Client: What chemical problem does this site on a bacterial HPt domain-containing protein pose for my 90-residue minibinder?

Target: MSNNEPLINFSGISEMLYGDENFISEFSTAAVSSFTEFRENYRKYLLIRDEENFRKAGHKIKPVAMMLGVDQVVDEYEHAKTLIWEEKPEEDLKASAQKMQELCTRIIAELEEKT

Starting design: MDYEKKAKKNAKKLSKLTKISEDKLFEIAKKGVDIVETVRIKHNFKPSQITELVKMVLIMIRAPVVKAGGTKEQAKDSAKDMRKIFLGLN

Co-folded model of the target and the binder:
Amino acid sequence: MSNNEPLINFSGISEMLYGDENFISEFSTAAVSSFTEFRENYRKYLLIRDEENFRKAGHKIKPVAMMLGVDQVVDEYEHAKTLIWEEKPEEDLKASAQKMQELCTRIIAELEEKT
Amino acid sequence: MDYEKKAKKNAKKLSKLTKISEDKLFEIAKKGVDIVETVRIKHNFKPSQITELVKMVLIMIRAPVVKAGGTKEQAKDSAKDMRKIFLGLN
């Protein structure tokens, strides 16, 4: 997938909000908050192998990510759970944390364009 | 859990308090119901796991109520009722 293509398809969301700038901004602000929290919690809990809190963070974001169609977030989260369970080396955890930081940062940037 | 039946009852109640028809209010709520049901059922989420999703879907419910001629307060009241329905609250 090209880095220049948007991760979020806003056309359906904008249509449901009647193109109303205030509602689109409110929606995007709420989503920015959700992904900002997830980005921080992902890095924090993955790198210390805190499986319980890592799963809580994932469960919180997955429905939102699915609604926005950003399957890449869900896929990487599921991959990272296997890294903890299989006791993979620290370098694998760091690679996943970096990938998710990039994904969430791109998603947040796209959402912020609509606030 | 039967979100659609509860949303239809809520639309009837709200149609008596607004100038918006029951059918239009149900049409609005049904779009939010479809999103929440699709995500929840497909992935078997508990109500406690969908609070962030519901927060965003409620914005999608408020916008068309205002577009259909409701007040911002009526839209907020509708969203509060739908939140209780989605999360299984009283």
């Amino acid at each position: 997938m090209s880095n220049n293509e948007p991760l979020i398809n806003f056309s359906g969301i904008s249509e449901m909000l009647y193109g109303d700038e205030n509602f689109i901004s409110e929606f995007s602000t709420a989503a920015v908050s959700s992904f900002t929290e997830f980005r921080e919690n992902y890095r924090k809990y993955l790198l210390i192998r805190d499986e319980e809190n890592f799963r809580k963070a994932g469960h919180k974001i997955k429905p939102v990510a699915m609604m926005l169609g950003v399957d890449q977030v869900v896929d990487e989260y599921e991959h990272a759970k296997t890294l903890i369970w299989e006791e993979k080396p620290e370098e694998d955890l760091k690679a996943s944390a970096q990938k998710m930081q990039e994904l969430c940062t791109r998603i947040i940037a796209e959402l912020e364009e609509k606030t | 859990m039967d979100y659609e039946k509860k949303a239809k009852k809520n639309a009837k109640k709200l149609s008596k308090l607004t100038k918006i028809s029951e059918d239009k209010l149900f049409e609005i709520a049904k779009k939010g119901v479809d999103i929440v049901e699709t995500v929840r059922i497909k992935h078997n989420f508990k109500p406690s796991q969908i609070t962030e999703l519901v927060k965003m879907v409620l914005i999608m419910i408020r916008a068309p109520v205002v577009k259909a001629g409701g007040t911002k307060e009526q839209a907020k009241d509708s969203a509060k009722d739908m939140r209780k329905i989605f999360l299984g609250l009283n």

Consultant: The site is mostly helical and mixes methionines, aromatic rings and small nonpolar residues with charged and polar groups. A binder has to fit that uneven surface and compensate any polar group it takes out of water. The structures here are modeled, so read every effect on binding as a prediction, not a measurement.

Client: Would p.Arg62Lys, in helix 3, count as an affinity-maturing replacement?

Consultant: No, it erodes predicted affinity. Arginine forms a salt bridge with target Glu26 and rests against target Phe23. Lysine keeps only the bridge, which suggests that arginine supplies useful packing as well as charge. The starting sequence remains the working design.

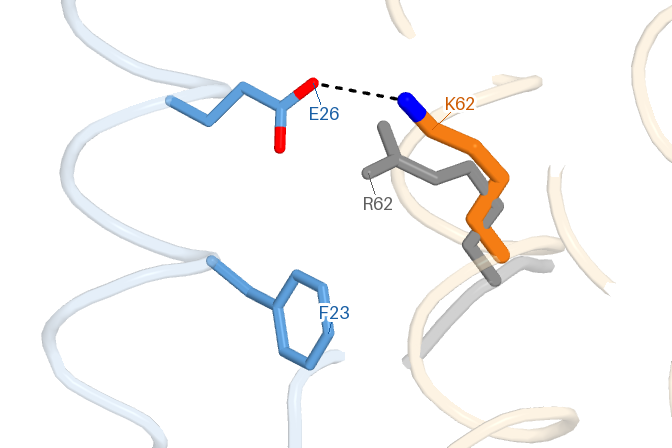
Binder p.Arg62Lys beside target Phe23 and Glu26, with the old side chain gray, the new one orange and target residues blue. Dashes in these pictures mark polar contacts in a single prediction; the text follows the consensus of the predictions, so the two can differ.

Client: Tell me whether p.Met56Trp, in the same helix, leaves binding better or worse.

Consultant: Worse, by prediction, so methionine stays. It contacts target Phe27, Ala30, Ala31, Val64 and Met67. Tryptophan adds target Ser34, but binder Ile35 and Val39 lose target Met67 and Pro63, respectively, and binder Gln49 loses its hydrogen bond to target His59. The bulky ring may prop the surfaces apart.

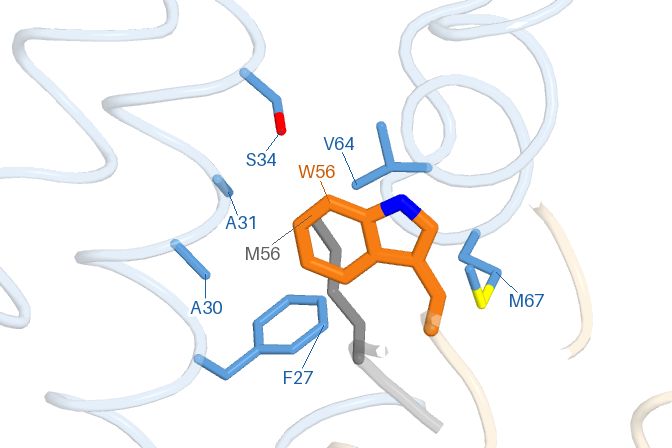
Binder p.Met56Trp among target Phe27, Ala30, Ala31, Ser34, Val64 and Met67.

Client: Hypothetically, would p.Ala63Met, further along helix 3, make binding worse or better?

Consultant: Far worse in the model, and it is dropped. Alanine nestles against target Leu17 and Phe23, whereas methionine trades Leu17 for target Asp20. Probably the longer chain cannot fit where the methyl group sits.

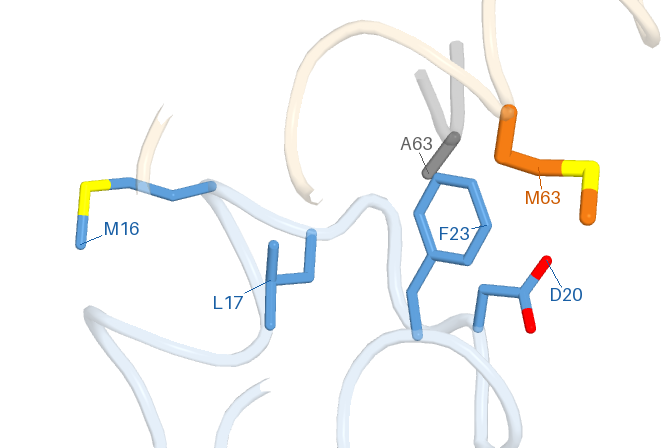
Binder p.Ala63Met near target Met16, Leu17, Asp20 and Phe23.

Client: Would p.Lys67Asp, also in helix 3, tighten or loosen the grip?

Consultant: It is expected to loosen it greatly, so lysine stays. Lysine lies against target Tyr18, while aspartate finds no lasting partner, and binder Gln49 loses its hydrogen bond. A short carboxylate likely suits an aromatic ring less than a long, positively tipped chain does.

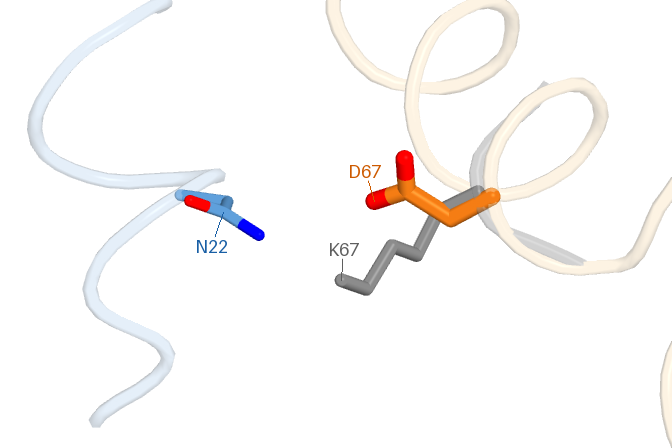
Binder p.Lys67Asp near target Asn22, with the old binder laid onto the new pose.

Client: Does p.Gln49Phe, early in helix 3, mature affinity?

Consultant: No, predicted affinity stays about flat, and glutamine is retained. Phenylalanine still touches target His59 but gives up glutamine's hydrogen bond to it. Either that bond is worth little or ring packing makes up for it.

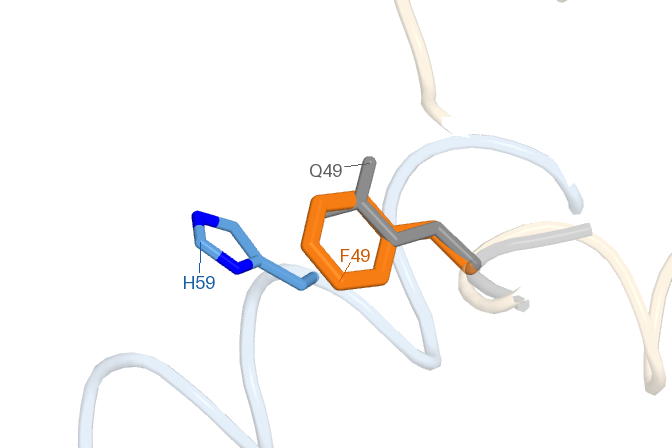
Binder p.Gln49Phe beside target His59.

Client: Is p.Ala63Leu better or worse at binding than the working design?

Consultant: Far worse, as computed, so alanine stays. Leucine keeps target Phe23 but loses target Leu17. Binder Met60, Arg62 and Lys67 also part from target Ile13, Phe23 and Tyr18, respectively. Together with the methionine result, this points to a space too tight for large side chains.

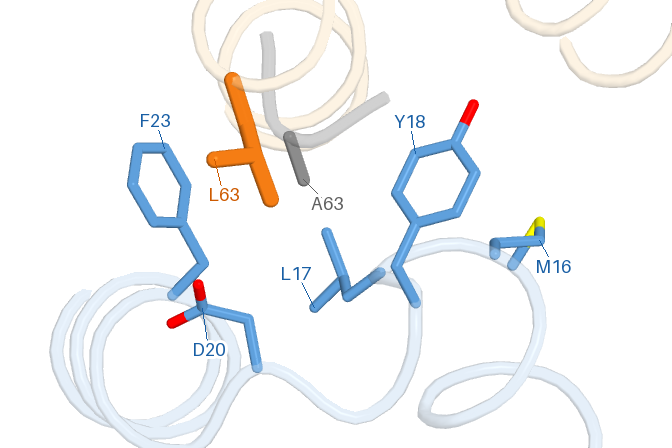
Binder p.Ala63Leu near target Met16, Leu17, Tyr18, Asp20 and Phe23.

Client: Suppose the replacement is p.Met56Leu. Worse or better?

Consultant: Better, the prediction says, and it enters the working design. Leucine meets the same target residues as methionine: Phe27, Ala30, Ala31, Val64 and Met67. The contacts therefore don't explain the gain, though leucine may fill the hollow while giving up less flexibility.

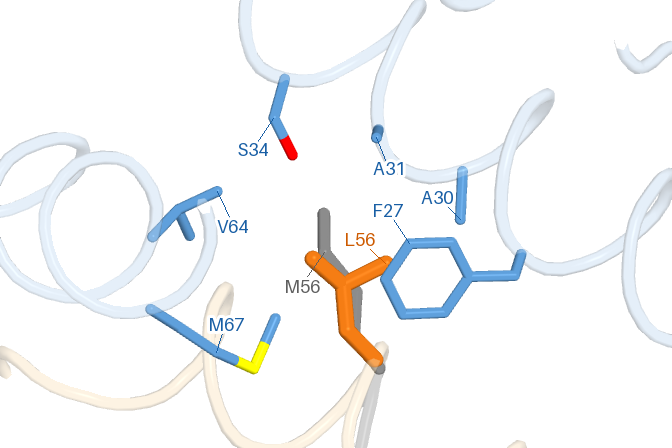
Binder p.Met56Leu among target Phe27, Ala30, Ala31, Ser34, Val64 and Met67.

Client: On that background, would p.Ile35Lys in helix 2 tighten or loosen the hold?

Consultant: Loosen it, in the model, so isoleucine stays. It touches target Met16 and Met67, while lysine reaches only Met16. A charged tip is presumably a poor match for these greasy side chains.

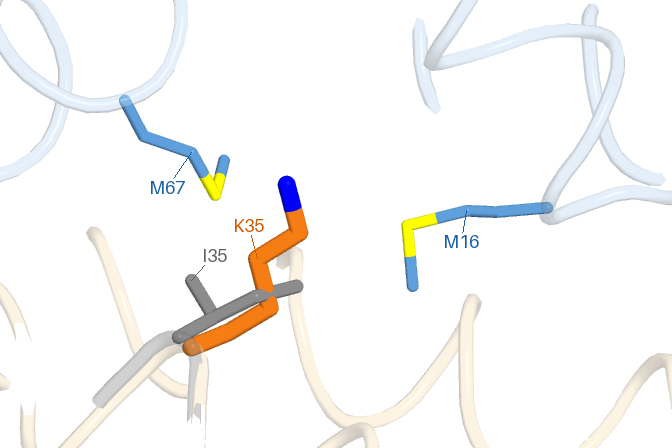
Binder p.Ile35Lys beside target Met16 and Met67.

Client: Would p.Leu56Val be considered affinity-maturing?

Consultant: No, it sharply erodes computed affinity, and leucine is kept. Valine retains target Phe27, Ala30 and Met67 but misses Ala31 and Val64, apparently underfilling the hollow. Binder Glu52 gains a salt bridge to target Lys60, but also approaches the like charge of target Glu37.

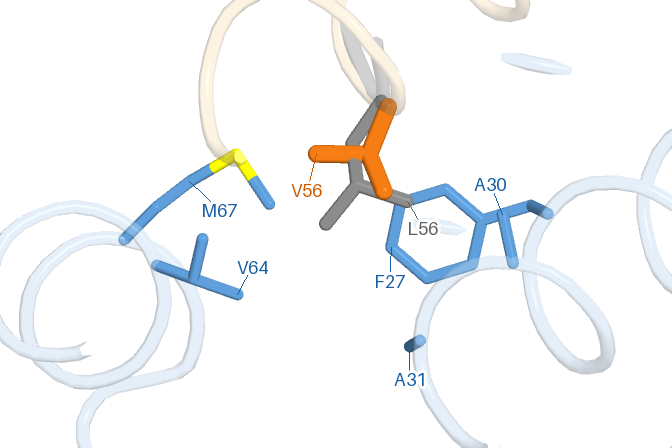
Binder p.Leu56Val among target Phe27, Ala30, Ala31, Val64 and Met67.

Client: Tell me whether p.Phe45Ala, in the loop before helix 3, binds better or worse.

Consultant: Neither; predicted binding looks about equal, and the working design is unchanged. Alanine gives up the ring's contacts with target Lys62, Pro63 and Met66. Binder Ile35 also leaves target Met16 and Met67, while binder Met60 picks up the latter. The contacts don't explain why these losses cost so little.

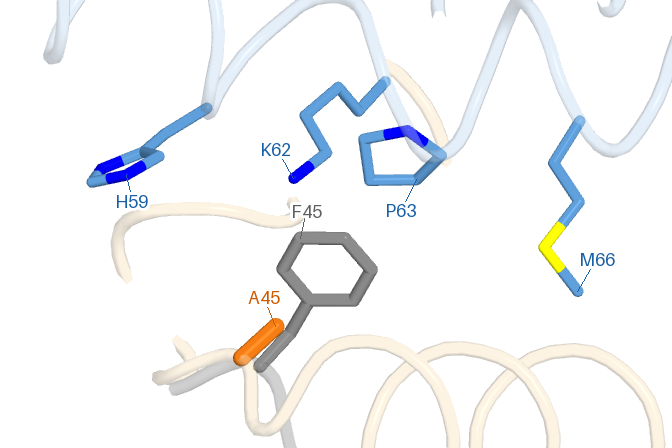
Binder p.Phe45Ala near target His59, Lys62, Pro63 and Met66.

Client: Hypothetically, would p.Gln49Glu make this a worse binder or a better one?

Consultant: Neither, as modeled, so glutamine stays. Glutamate preserves both the packing and the hydrogen bond with target His59. Since phenylalanine also makes little difference, the position seems tolerant of varied chemistry.

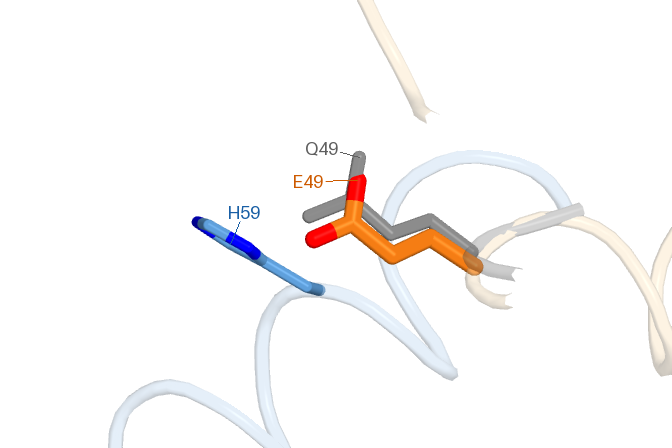
Binder p.Gln49Glu beside target His59.

Client: Next door in helix 3, would p.Ile50Leu tighten or loosen the grip?

Consultant: It is predicted to tighten it, and joins Leu56 in the working design. Going into this round, isoleucine only grazes target Pro63. Leucine settles against it, and binder Val39 and Lys42 gain contact with target Met66. Moving the side-chain branch outward may let this region seat more closely.

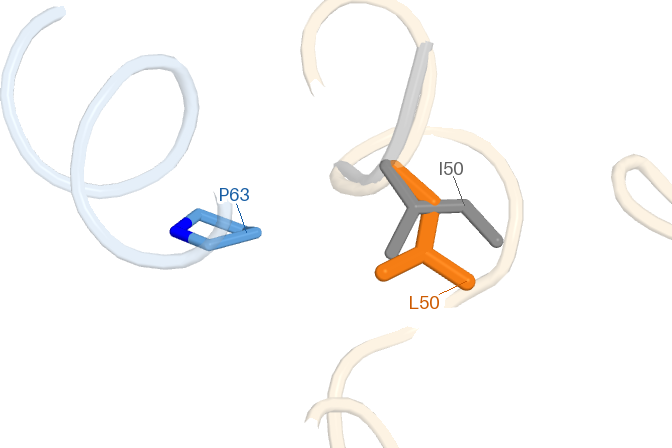
Binder p.Ile50Leu beside target Pro63.

Client: Is p.Met60Glu, midway along helix 3, an affinity-maturing replacement?

Consultant: No, expected affinity falls steeply, so methionine stays. It covers target Ile13, Met16, Leu17 and Phe27. Glutamate instead meets target Phe23 and the like-charged Glu26, and hydrogen bonds to the backbone of target Phe27. The binder shifts, its Lys31 forming a salt bridge with target Asp20 while its Val39 and Lys42 leave target Met66. The nonpolar patch probably cannot accommodate a carboxylate.

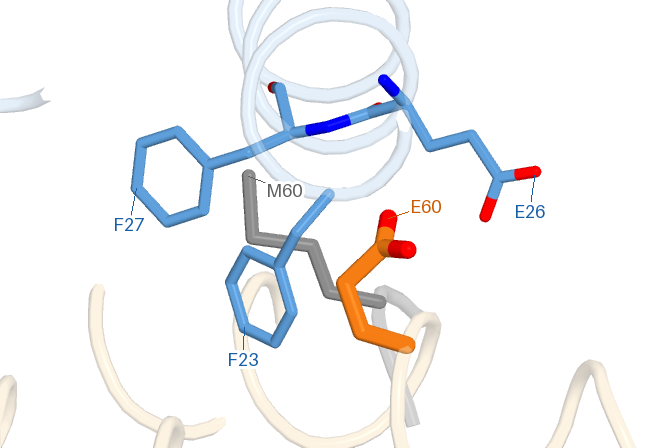
Binder p.Met60Glu near target Phe23, Glu26 and Phe27, with the old binder laid onto the new pose.

Client: Does p.Leu56Tyr leave binding better or worse than in the working design?

Consultant: Much worse, by prediction, and leucine remains. Tyrosine keeps leucine's partners and adds hydrogen bonds to target Ser34 and the backbone of target Ala30 and Ala31. However, binder Ile35, Val39 and Gln49 lose packing with target Met67, Met66 and His59, respectively. As with tryptophan, bulk here seems to cost fit elsewhere.

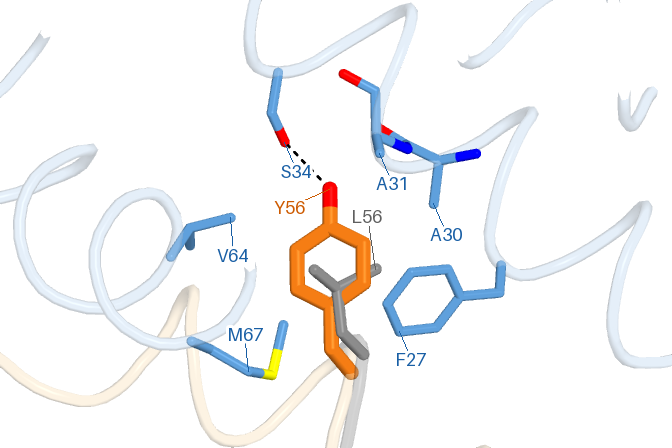
Binder p.Leu56Tyr among target Phe27, Ala30, Ala31, Ser34, Val64 and Met67.

Client: What if the replacement is p.Ala79Val, in helix 4? Worse or better?

Consultant: Computed binding is far worse, so alanine stays. Neither residue holds a contact with the target, yet binder Ile59 and Arg62 lose target Phe23, and binder Ala63 loses target Leu17. The extra bulk may disturb the binder's own packing and so displace helix 3.

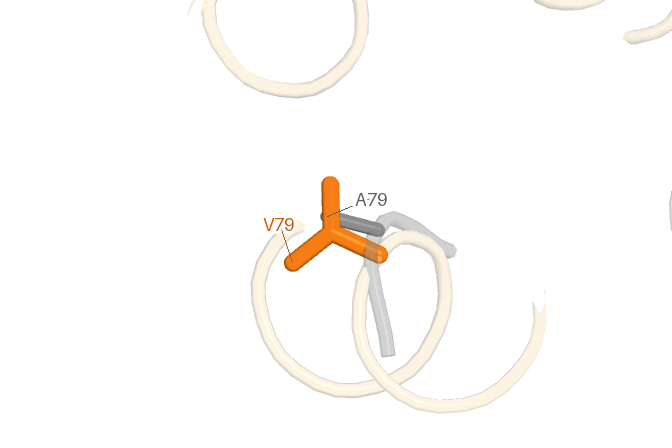
Binder p.Ala79Val, with no target residue close enough to be drawn.

Client: Back in helix 3, would p.Ile59Phe tighten or loosen the hold?

Consultant: Loosen it markedly, according to the model, and it is set aside. Isoleucine touches target Phe23, Glu26 and Phe27; phenylalanine exchanges Phe27 for target Ala30. Binder Val39 and Lys42 also lose target Met66, and binder Met60 loses target Ile13. The ring is plausibly the wrong shape for this spot.

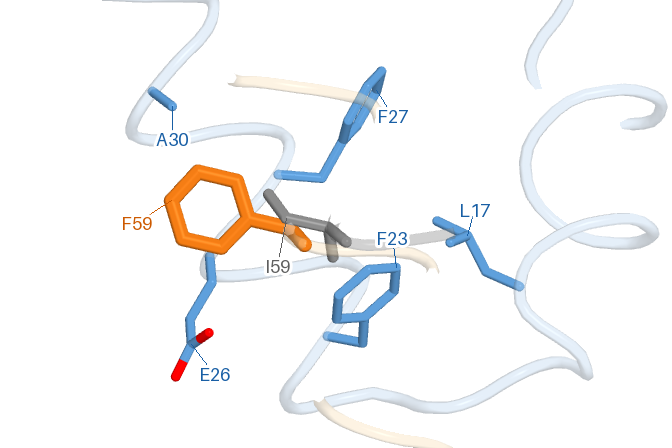
Binder p.Ile59Phe near target Leu17, Phe23, Glu26, Phe27 and Ala30.

Client: Would p.Pro64Gly, in the same helix, mature affinity?

Consultant: Yes, predicted affinity improves, and glycine is carried forward. Proline leans on target Tyr18, which glycine only brushes, but binder Ala63 now reaches that ring. Binder Met60 loses target Ile13. Proline lacks the backbone hydrogen that helices use for bonding, so removing it may ease strain, although glycine is itself a weak helix former.

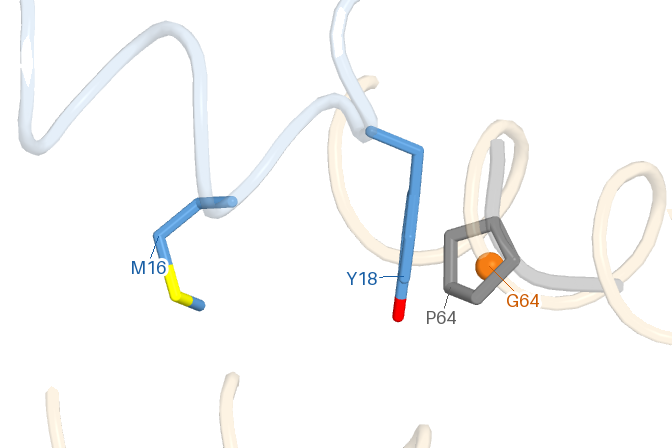
Binder p.Pro64Gly near target Met16 and Tyr18.

Client: Tell me whether p.Leu53Arg, also in helix 3, binds better or worse than the working design.

Consultant: It is expected to be far worse, so leucine stays. Leucine spans target Pro63 and Met67, while arginine keeps only Pro63. Binder Val39 and Phe45 both lose target Met66. A long, charged side chain likely fits badly on this nonpolar surface.

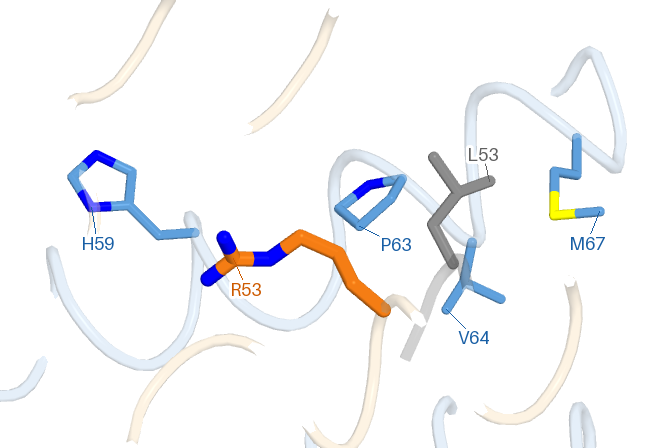
Binder p.Leu53Arg near target His59, Pro63, Val64 and Met67.

Client: Which design ranks highest across these rounds?

Consultant: The one combining p.Ile50Leu, p.Met56Leu and p.Pro64Gly. It is predicted to bind far better than the start, and its interface is modeled with confidence.

Its sequence: MDYEKKAKKNAKKLSKLTKISEDKLFEIAKKGVDIVETVRIKHNFKPSQLTELVKLVLIMIRAGVVKAGGTKEQAKDSAKDMRKIFLGLN

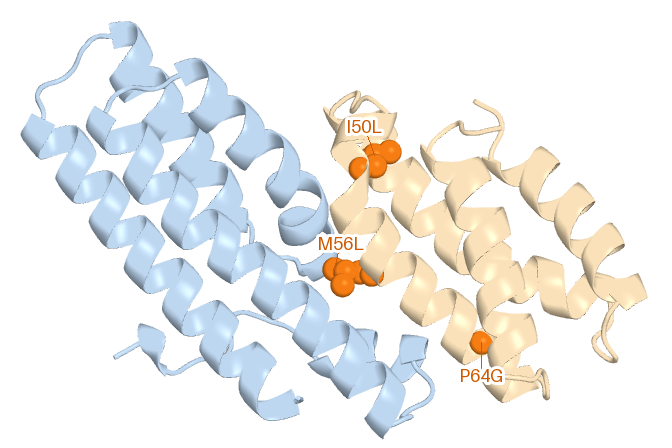
The whole final complex, with the target pale blue, the binder pale orange and side chains that differ from the start as orange spheres.

Client: So what does this target want from a binder?

Consultant: The predictions favor a closely fitted nonpolar face on helix 3. Binder position 56 does best with leucine, ahead of methionine, the shorter valine and the large aromatics. Binder Leu50 and Leu53 cover target Pro63, binder Ile59 and Met60 meet target Phe27, and binder Ile35 adds nonpolar support from helix 2. Further along helix 3, the models prefer binder Arg62 against target Glu26 and Phe23, binder Lys67 against target Tyr18, and glycine over proline at binder position 64.

They also favor keeping binder positions 63 and 79 small, and avoiding lysine at 35, arginine at 53, phenylalanine at 59, glutamate at 60 and aspartate at 67. Binder positions 45 and 49 tolerate the replacements tried. Overall, predicted binding rewards side chains of suitable size and shape, and an added hydrogen bond or salt bridge does not rescue a poor fit.